Editing an antibody Fv against the iron donor protein CyaY

Target, bacterial CyaY: MDDAEFDHVARDELRNLEDAFEGIDPDEVEVSTSDGVLRLDLRDGTRIVINSHRAARQIWMAAVASAWHFDPAGEGVWRAPKTGEELRPTLQRLLQERIGLALSL

Starting Fv: VH: QVQLVQSGAEVKKPGSSVKVSCKASGYTFTSHRIHWVRQAPGQGLEWMGVINPIFGSADYNQRFKGRVTITADESTSTAYMELSSLRSEDTAVYYCARRDLVLKAFAYWGQGTLVTVSS VL: DIVMTQTPLSLSVTPGQPASISCRSSRSVVATSGIYLLHWYLQKPGQSPQLLIYKASNRFIGVPDRFSGSGSGTDFTLKISRVEAEDVGVYYCSQLLRSPRTFGQGTKLEIK

The site on CyaY was strongly acidic. It ran from Glu22 on a helix through the Gly23 to Glu28 loop into a strand bearing Glu30, and also took in the strands and turn from Asp41 to Arg47. Binder residues carry H: for the heavy chain or L: for the light, numbered sequentially along each, while target residues have no prefix. Each trial edited the template, meaning the best design up to that point. All structures and outcomes were computed predictions, and none was measured in a laboratory.

In trial 1, H:L101A ranked level with the template and was not kept. This CDR-H3 leucine had only grazed Arg43, and alanine made no lasting contact, so the larger side chain probably contributed little.

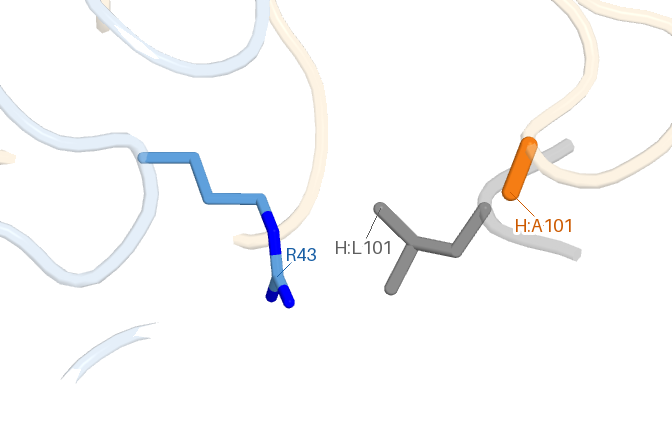
H:L101A near Arg43, with the old side chain in gray, the new one in orange and the target residue in blue. Each close-up shows one of several predicted models, with close polar atoms joined by dashes; only those that persist from model to model count as bonds in the text.

Trial 2, L:R101Y, was predicted to weaken binding. The CDR-L3 arginine had rested against Pro26 and formed a salt bridge with Asp27, and tyrosine preserved only the packing. H:Arg33 also lost contacts with Asp27. New salt bridges from H:Lys104 to Asp25 and Asp27 apparently did not compensate.

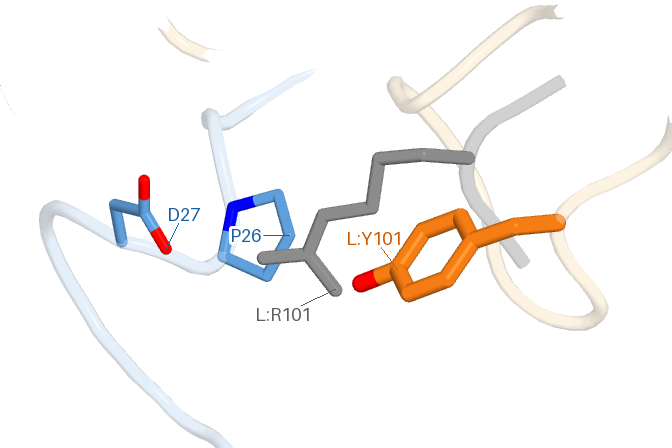
L:R101Y with target Pro26 and Asp27.

L:L37K scored far below the template in trial 3. The CDR-L1 leucine had lain against Asp25, so lysine might have seemed a natural partner, but the complex could no longer be modelled with confidence. Leucine's shape may have mattered more than charge pairing, though there were no reliable new contacts to confirm this.

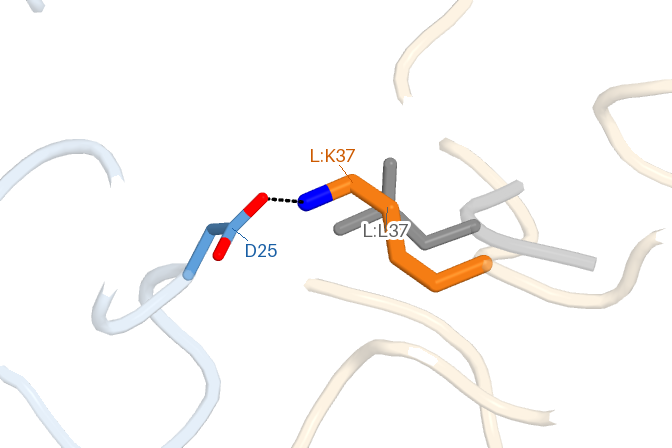
L:L37K beside target Asp25.

Trial 4, H:S57G, was predicted to boost binding and gave the new template. The CDR-H2 serine had brushed Glu30 and Asp41, and glycine only skimmed Asp41. Around it, H:Arg33 and H:Asn52 gained hydrogen bonds to the backbones of Asp41 and Leu42, respectively, while the salt bridges from H:Arg99 to Asp27 and from L:Arg27 to Glu22 lapsed. Removing the side chain may have let the heavy chain settle better against the strand.

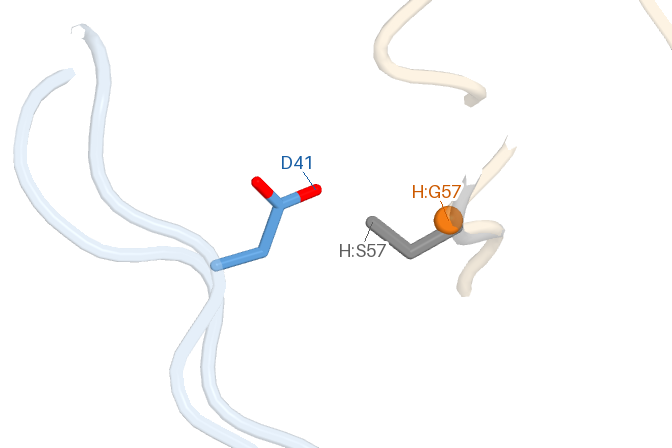
H:S57G near target Asp41, with the old binder laid onto the new pose.

In trial 5, L:R27K left predicted binding about unchanged, and the template stood. Neither arginine nor lysine at this CDR-L1 position engaged the target consistently, which fitted the indifference to the swap.

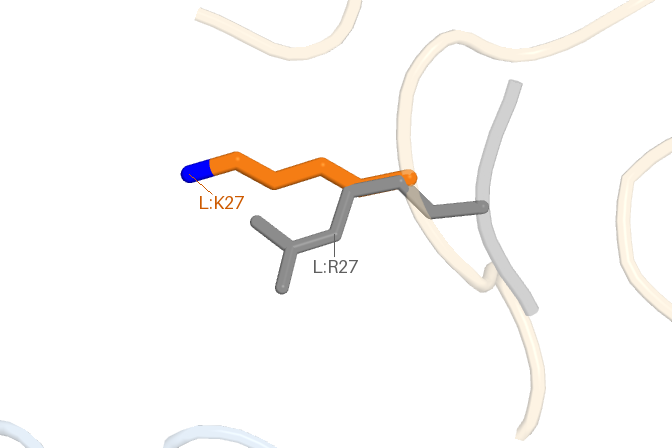
L:R27K, with no target residue near enough to draw.

H:G57R ranked worse in trial 6. Arginine added a hydrogen bond to Ser32 and a salt bridge with Asp41, but the bonds to the Asp41 and Leu42 backbones that had come with glycine disappeared. Serine had lacked them too, suggesting that free space here was worth more than a direct charge pair.

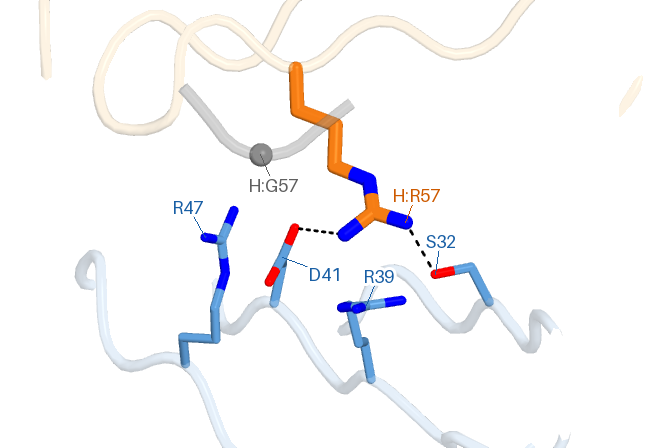
H:G57R among target Ser32, Arg39, Asp41 and Arg47.

Trial 7, H:R99S, was predicted to diminish binding sharply. The CDR-H3 arginine had paired with Asp25 and leaned on Asp27, whereas the short, neutral serine held neither. H:Arg33 and H:Asn52 also lost hydrogen bonds to the target backbone, so this long, positive side chain probably anchored its neighbours as well.

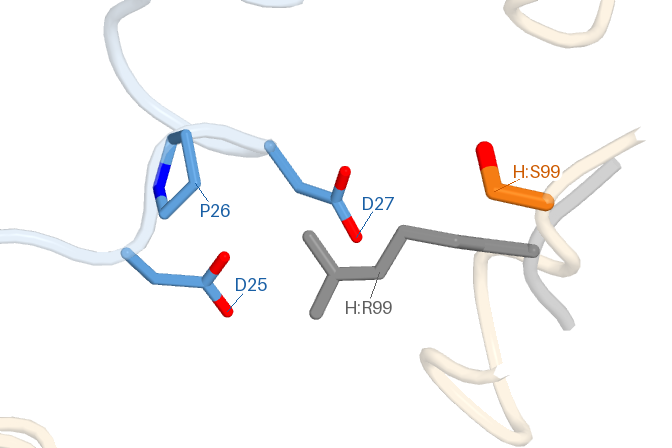
H:R99S with target Asp25, Pro26 and Asp27.

The H:N52R design of trial 8 was expected to be a weaker binder. The CDR-H2 asparagine had sat against Asp41 and hydrogen-bonded to it and to the Leu42 backbone. Arginine retained only the Leu42 bond, and H:Ile54 came away from Gly45. It was perhaps too long for the space, despite the nearby negative charge.

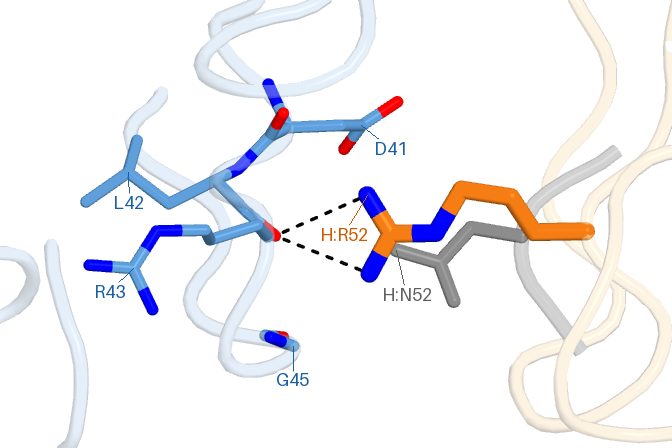
H:N52R with target Asp41, Leu42, Arg43 and Gly45.

In trial 9, L:S99R ranked far worse. The CDR-L3 serine had scarcely reached Glu30, while arginine formed a salt bridge with it and packed against Pro26. H:Asn52 lost its bond to Leu42, but the otherwise attractive contacts did not explain so large a drop.

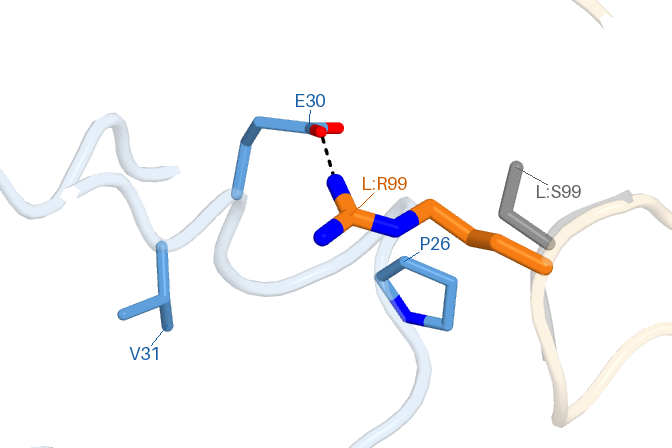
L:S99R near target Pro26, Glu30 and Val31, with the old binder laid onto the new pose.

L:L97V, in trial 10, scored below the template. The CDR-L3 leucine had covered Gly23, where the absence of a side chain leaves the backbone accessible. The shorter valine made only glancing contact with Ile24 and Pro26, and L:Thr32 lost a hydrogen bond to Gly23.

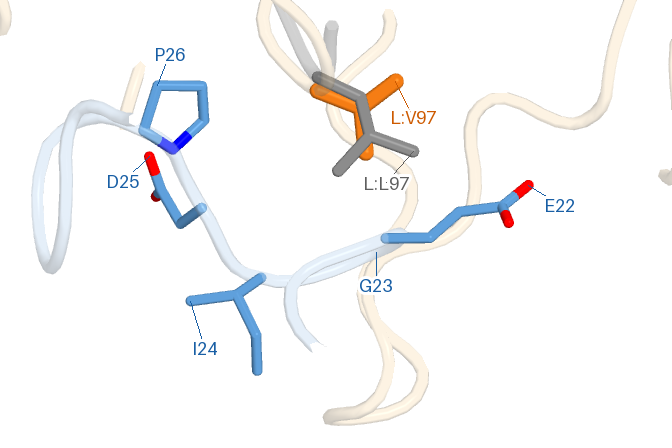
L:L97V beside target residues Glu22 to Pro26.

Trial 11, L:L97T, was predicted to diminish binding too. Threonine likewise gave up Gly23 for faint contact with Ile24 and Pro26, while salt bridges elsewhere rearranged. Valine and threonine differ in polarity but share a short, branched shape, so inadequate reach was the likelier cause.

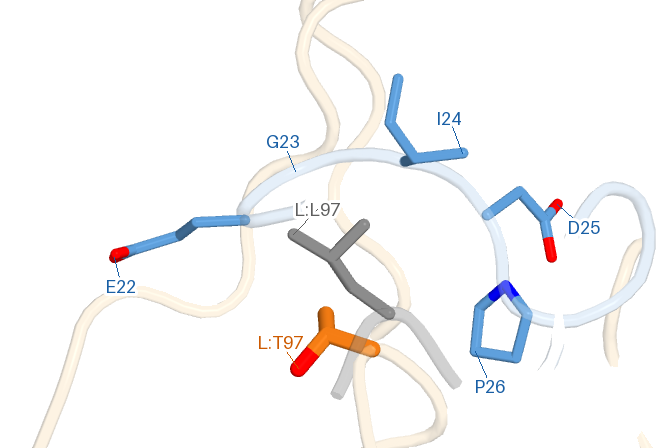
L:L97T beside target residues Glu22 to Pro26.

In trial 12, H:N52H scored on a par with the template and was not carried forward. Histidine exchanged asparagine's contacts with Asp41 and Leu42 for a hydrogen bond to the Arg43 backbone and packing against Arg43 and Gly45. Unlike arginine, this compact polar residue seemed to make an even trade.

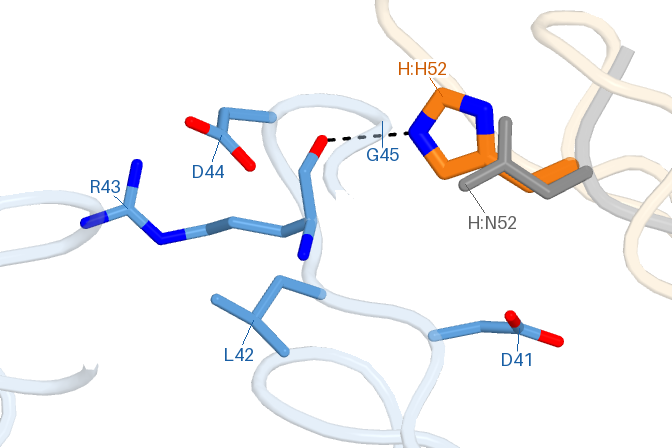
H:N52H beside target residues Asp41 to Gly45.

With L:R101Q, trial 13 gave what was expected to be a much weaker binder. In this template the arginine paired with Glu30 and still rested on Pro26. Glutamine lost the salt bridge and most of the packing, and contacts from other residues to Gly23, Leu42 and Gly45 also fell away. Together with the tyrosine result, this suggested that both charge and packing counted here.

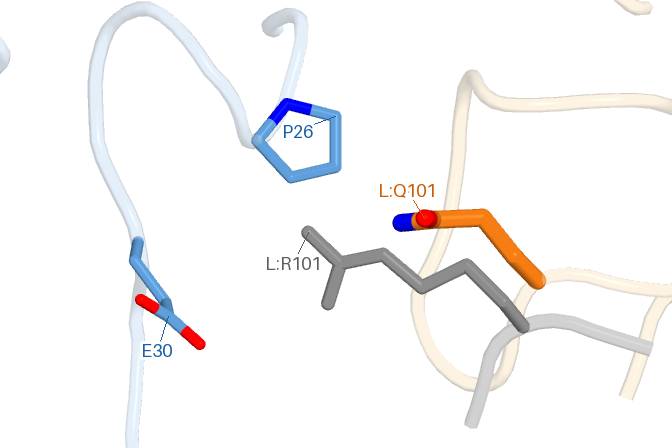
L:R101Q with target Pro26 and Glu30.

Trial 14, H:F55Q, was predicted to strengthen binding and joined H:S57G in the template. The CDR-H2 phenylalanine had simply lain against Gly45. Glutamine kept that contact, added a hydrogen bond to the Gly45 backbone and reached Arg47, while L:Arg27 regained its salt bridge with Glu22. An amide probably suited this polar backbone better than an aromatic ring did.

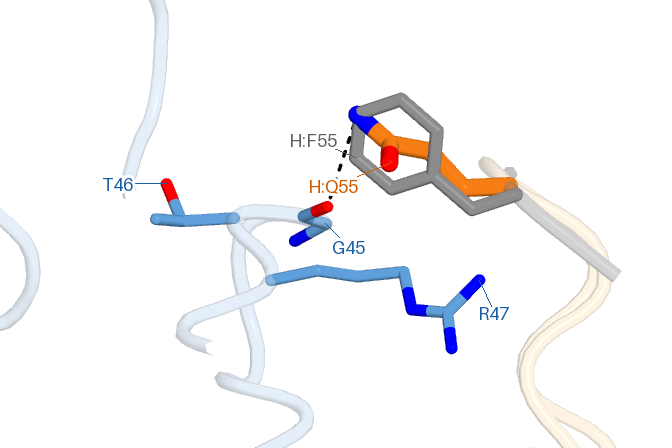
H:F55Q with target Gly45, Thr46 and Arg47.

L:A31G ranked worse in trial 15. Alanine and glycine both made only slight contact with Gly23, but the adjacent L:Thr32 lost a hydrogen bond to that residue's backbone. Glycine's flexibility may have loosened the stretch of CDR-L1 that positioned the threonine.

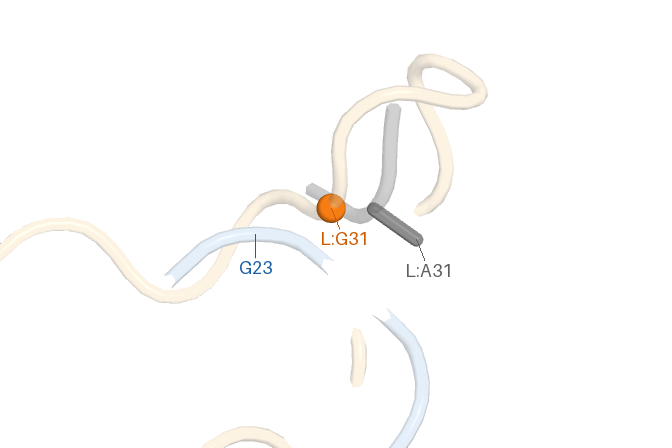
L:A31G near target Gly23.

In trial 16, L:L97F was predicted to weaken binding greatly. Phenylalanine met Gly23 as leucine had, H:Ile54 lost its packing against Asp44, and H:Lys104 gained salt bridges. These changes did not account for the size of the loss. The ring may have been too bulky, just as valine and threonine had seemed too short.

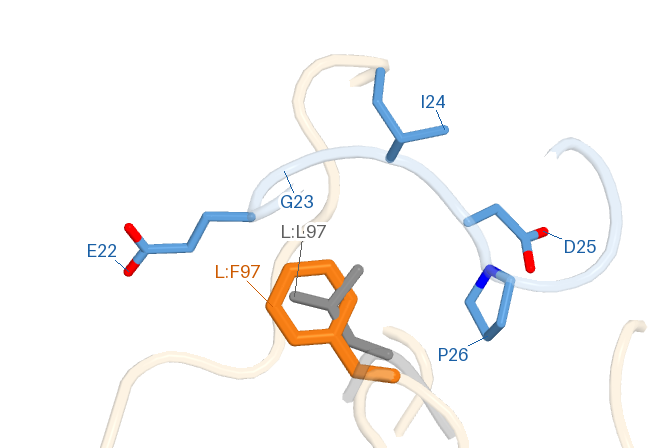
L:L97F beside target residues Glu22 to Pro26.

Trial 17, H:Q55G, scored above the template and replaced it. Glutamine's contacts with Gly45 and Arg47 gave way to a hydrogen bond from the glycine's own backbone to Arg47. Across phenylalanine, glutamine and glycine, this position appeared to reward hydrogen bonding over bulk, with glycine perhaps allowing the closest approach.

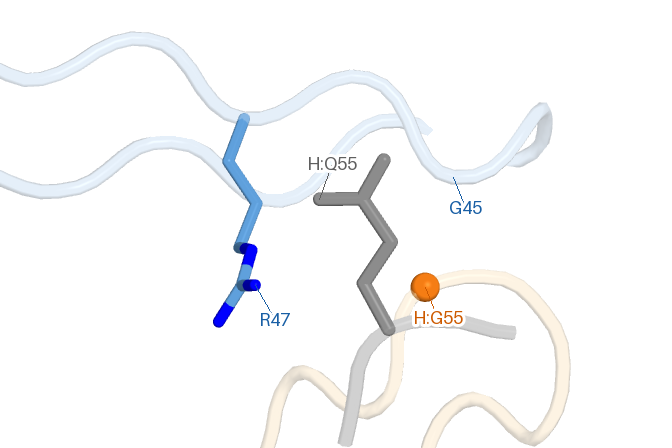
H:Q55G with target Gly45 and Arg47.

In trial 18, H:P53I ranked worse. Neither residue held a stable contact with the target, so the interface offered no direct explanation. Proline restricts the backbone and may have helped maintain the shape of CDR-H2.

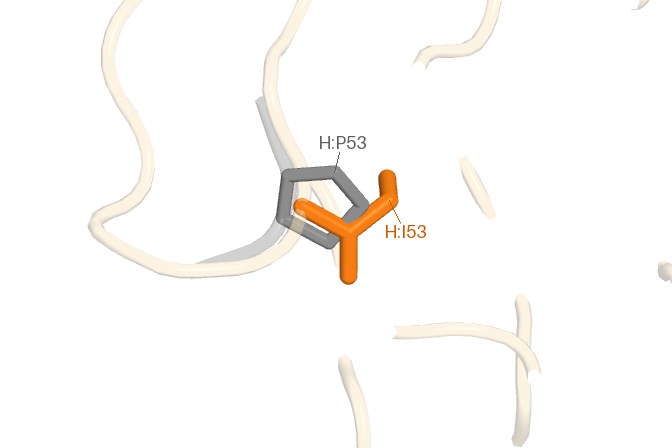
H:P53I, with no target residue near enough to draw.

The best design was that of trial 17, which carried H:F55G/H:S57G relative to the starting Fv. It ranked far better than the start, and its interface was predicted with confidence.

Final Fv: VH: QVQLVQSGAEVKKPGSSVKVSCKASGYTFTSHRIHWVRQAPGQGLEWMGVINPIGGGADYNQRFKGRVTITADESTSTAYMELSSLRSEDTAVYYCARRDLVLKAFAYWGQGTLVTVSS VL: DIVMTQTPLSLSVTPGQPASISCRSSRSVVATSGIYLLHWYLQKPGQSPQLLIYKASNRFIGVPDRFSGSGSGTDFTLKISRVEAEDVGVYYCSQLLRSPRTFGQGTKLEIK

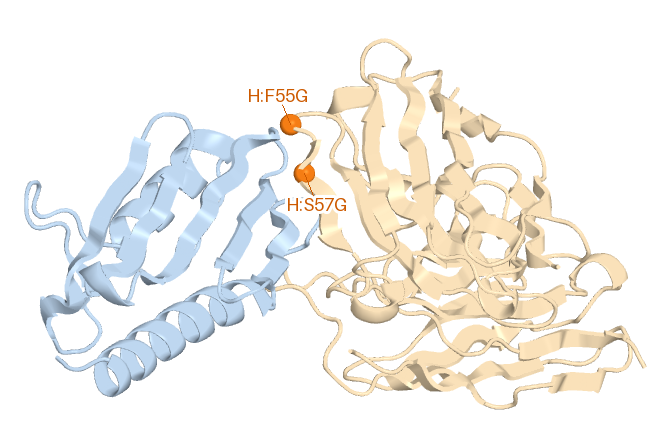
The final complex, with CyaY in pale blue, the binder in pale orange and the H:F55G/H:S57G positions marked by orange spheres.

The predictions favored a binder that met the acidic loop and adjoining strands with well-placed arginines: H:Arg99 at Asp25 and Asp27, L:Arg101 at Pro26 and Glu30, and H:Arg33, which was never edited, at Asp27 and Asp41. In the light chain they preferred L:Leu97 over Gly23 and L:Leu37 against Asp25, with L:Ala31 retained beside the hydrogen-bonding L:Thr32. Facing Asp41 to Arg47, they favored a trim CDR-H2, with H:Gly55 and H:Gly57, an intact H:Pro53, and asparagine or histidine at H:52.

They disfavored removing the arginine at H:99 or L:101, putting a shorter or bulkier residue at L:97, and extending the use of glycine to L:31. Although the site was acidic, new positive charges at L:37, L:99, H:52 and H:57 all lowered predicted binding, even where they formed a salt bridge. Each predicted gain instead came with a smaller CDR-H2 residue and new hydrogen bonding that involved backbone atoms.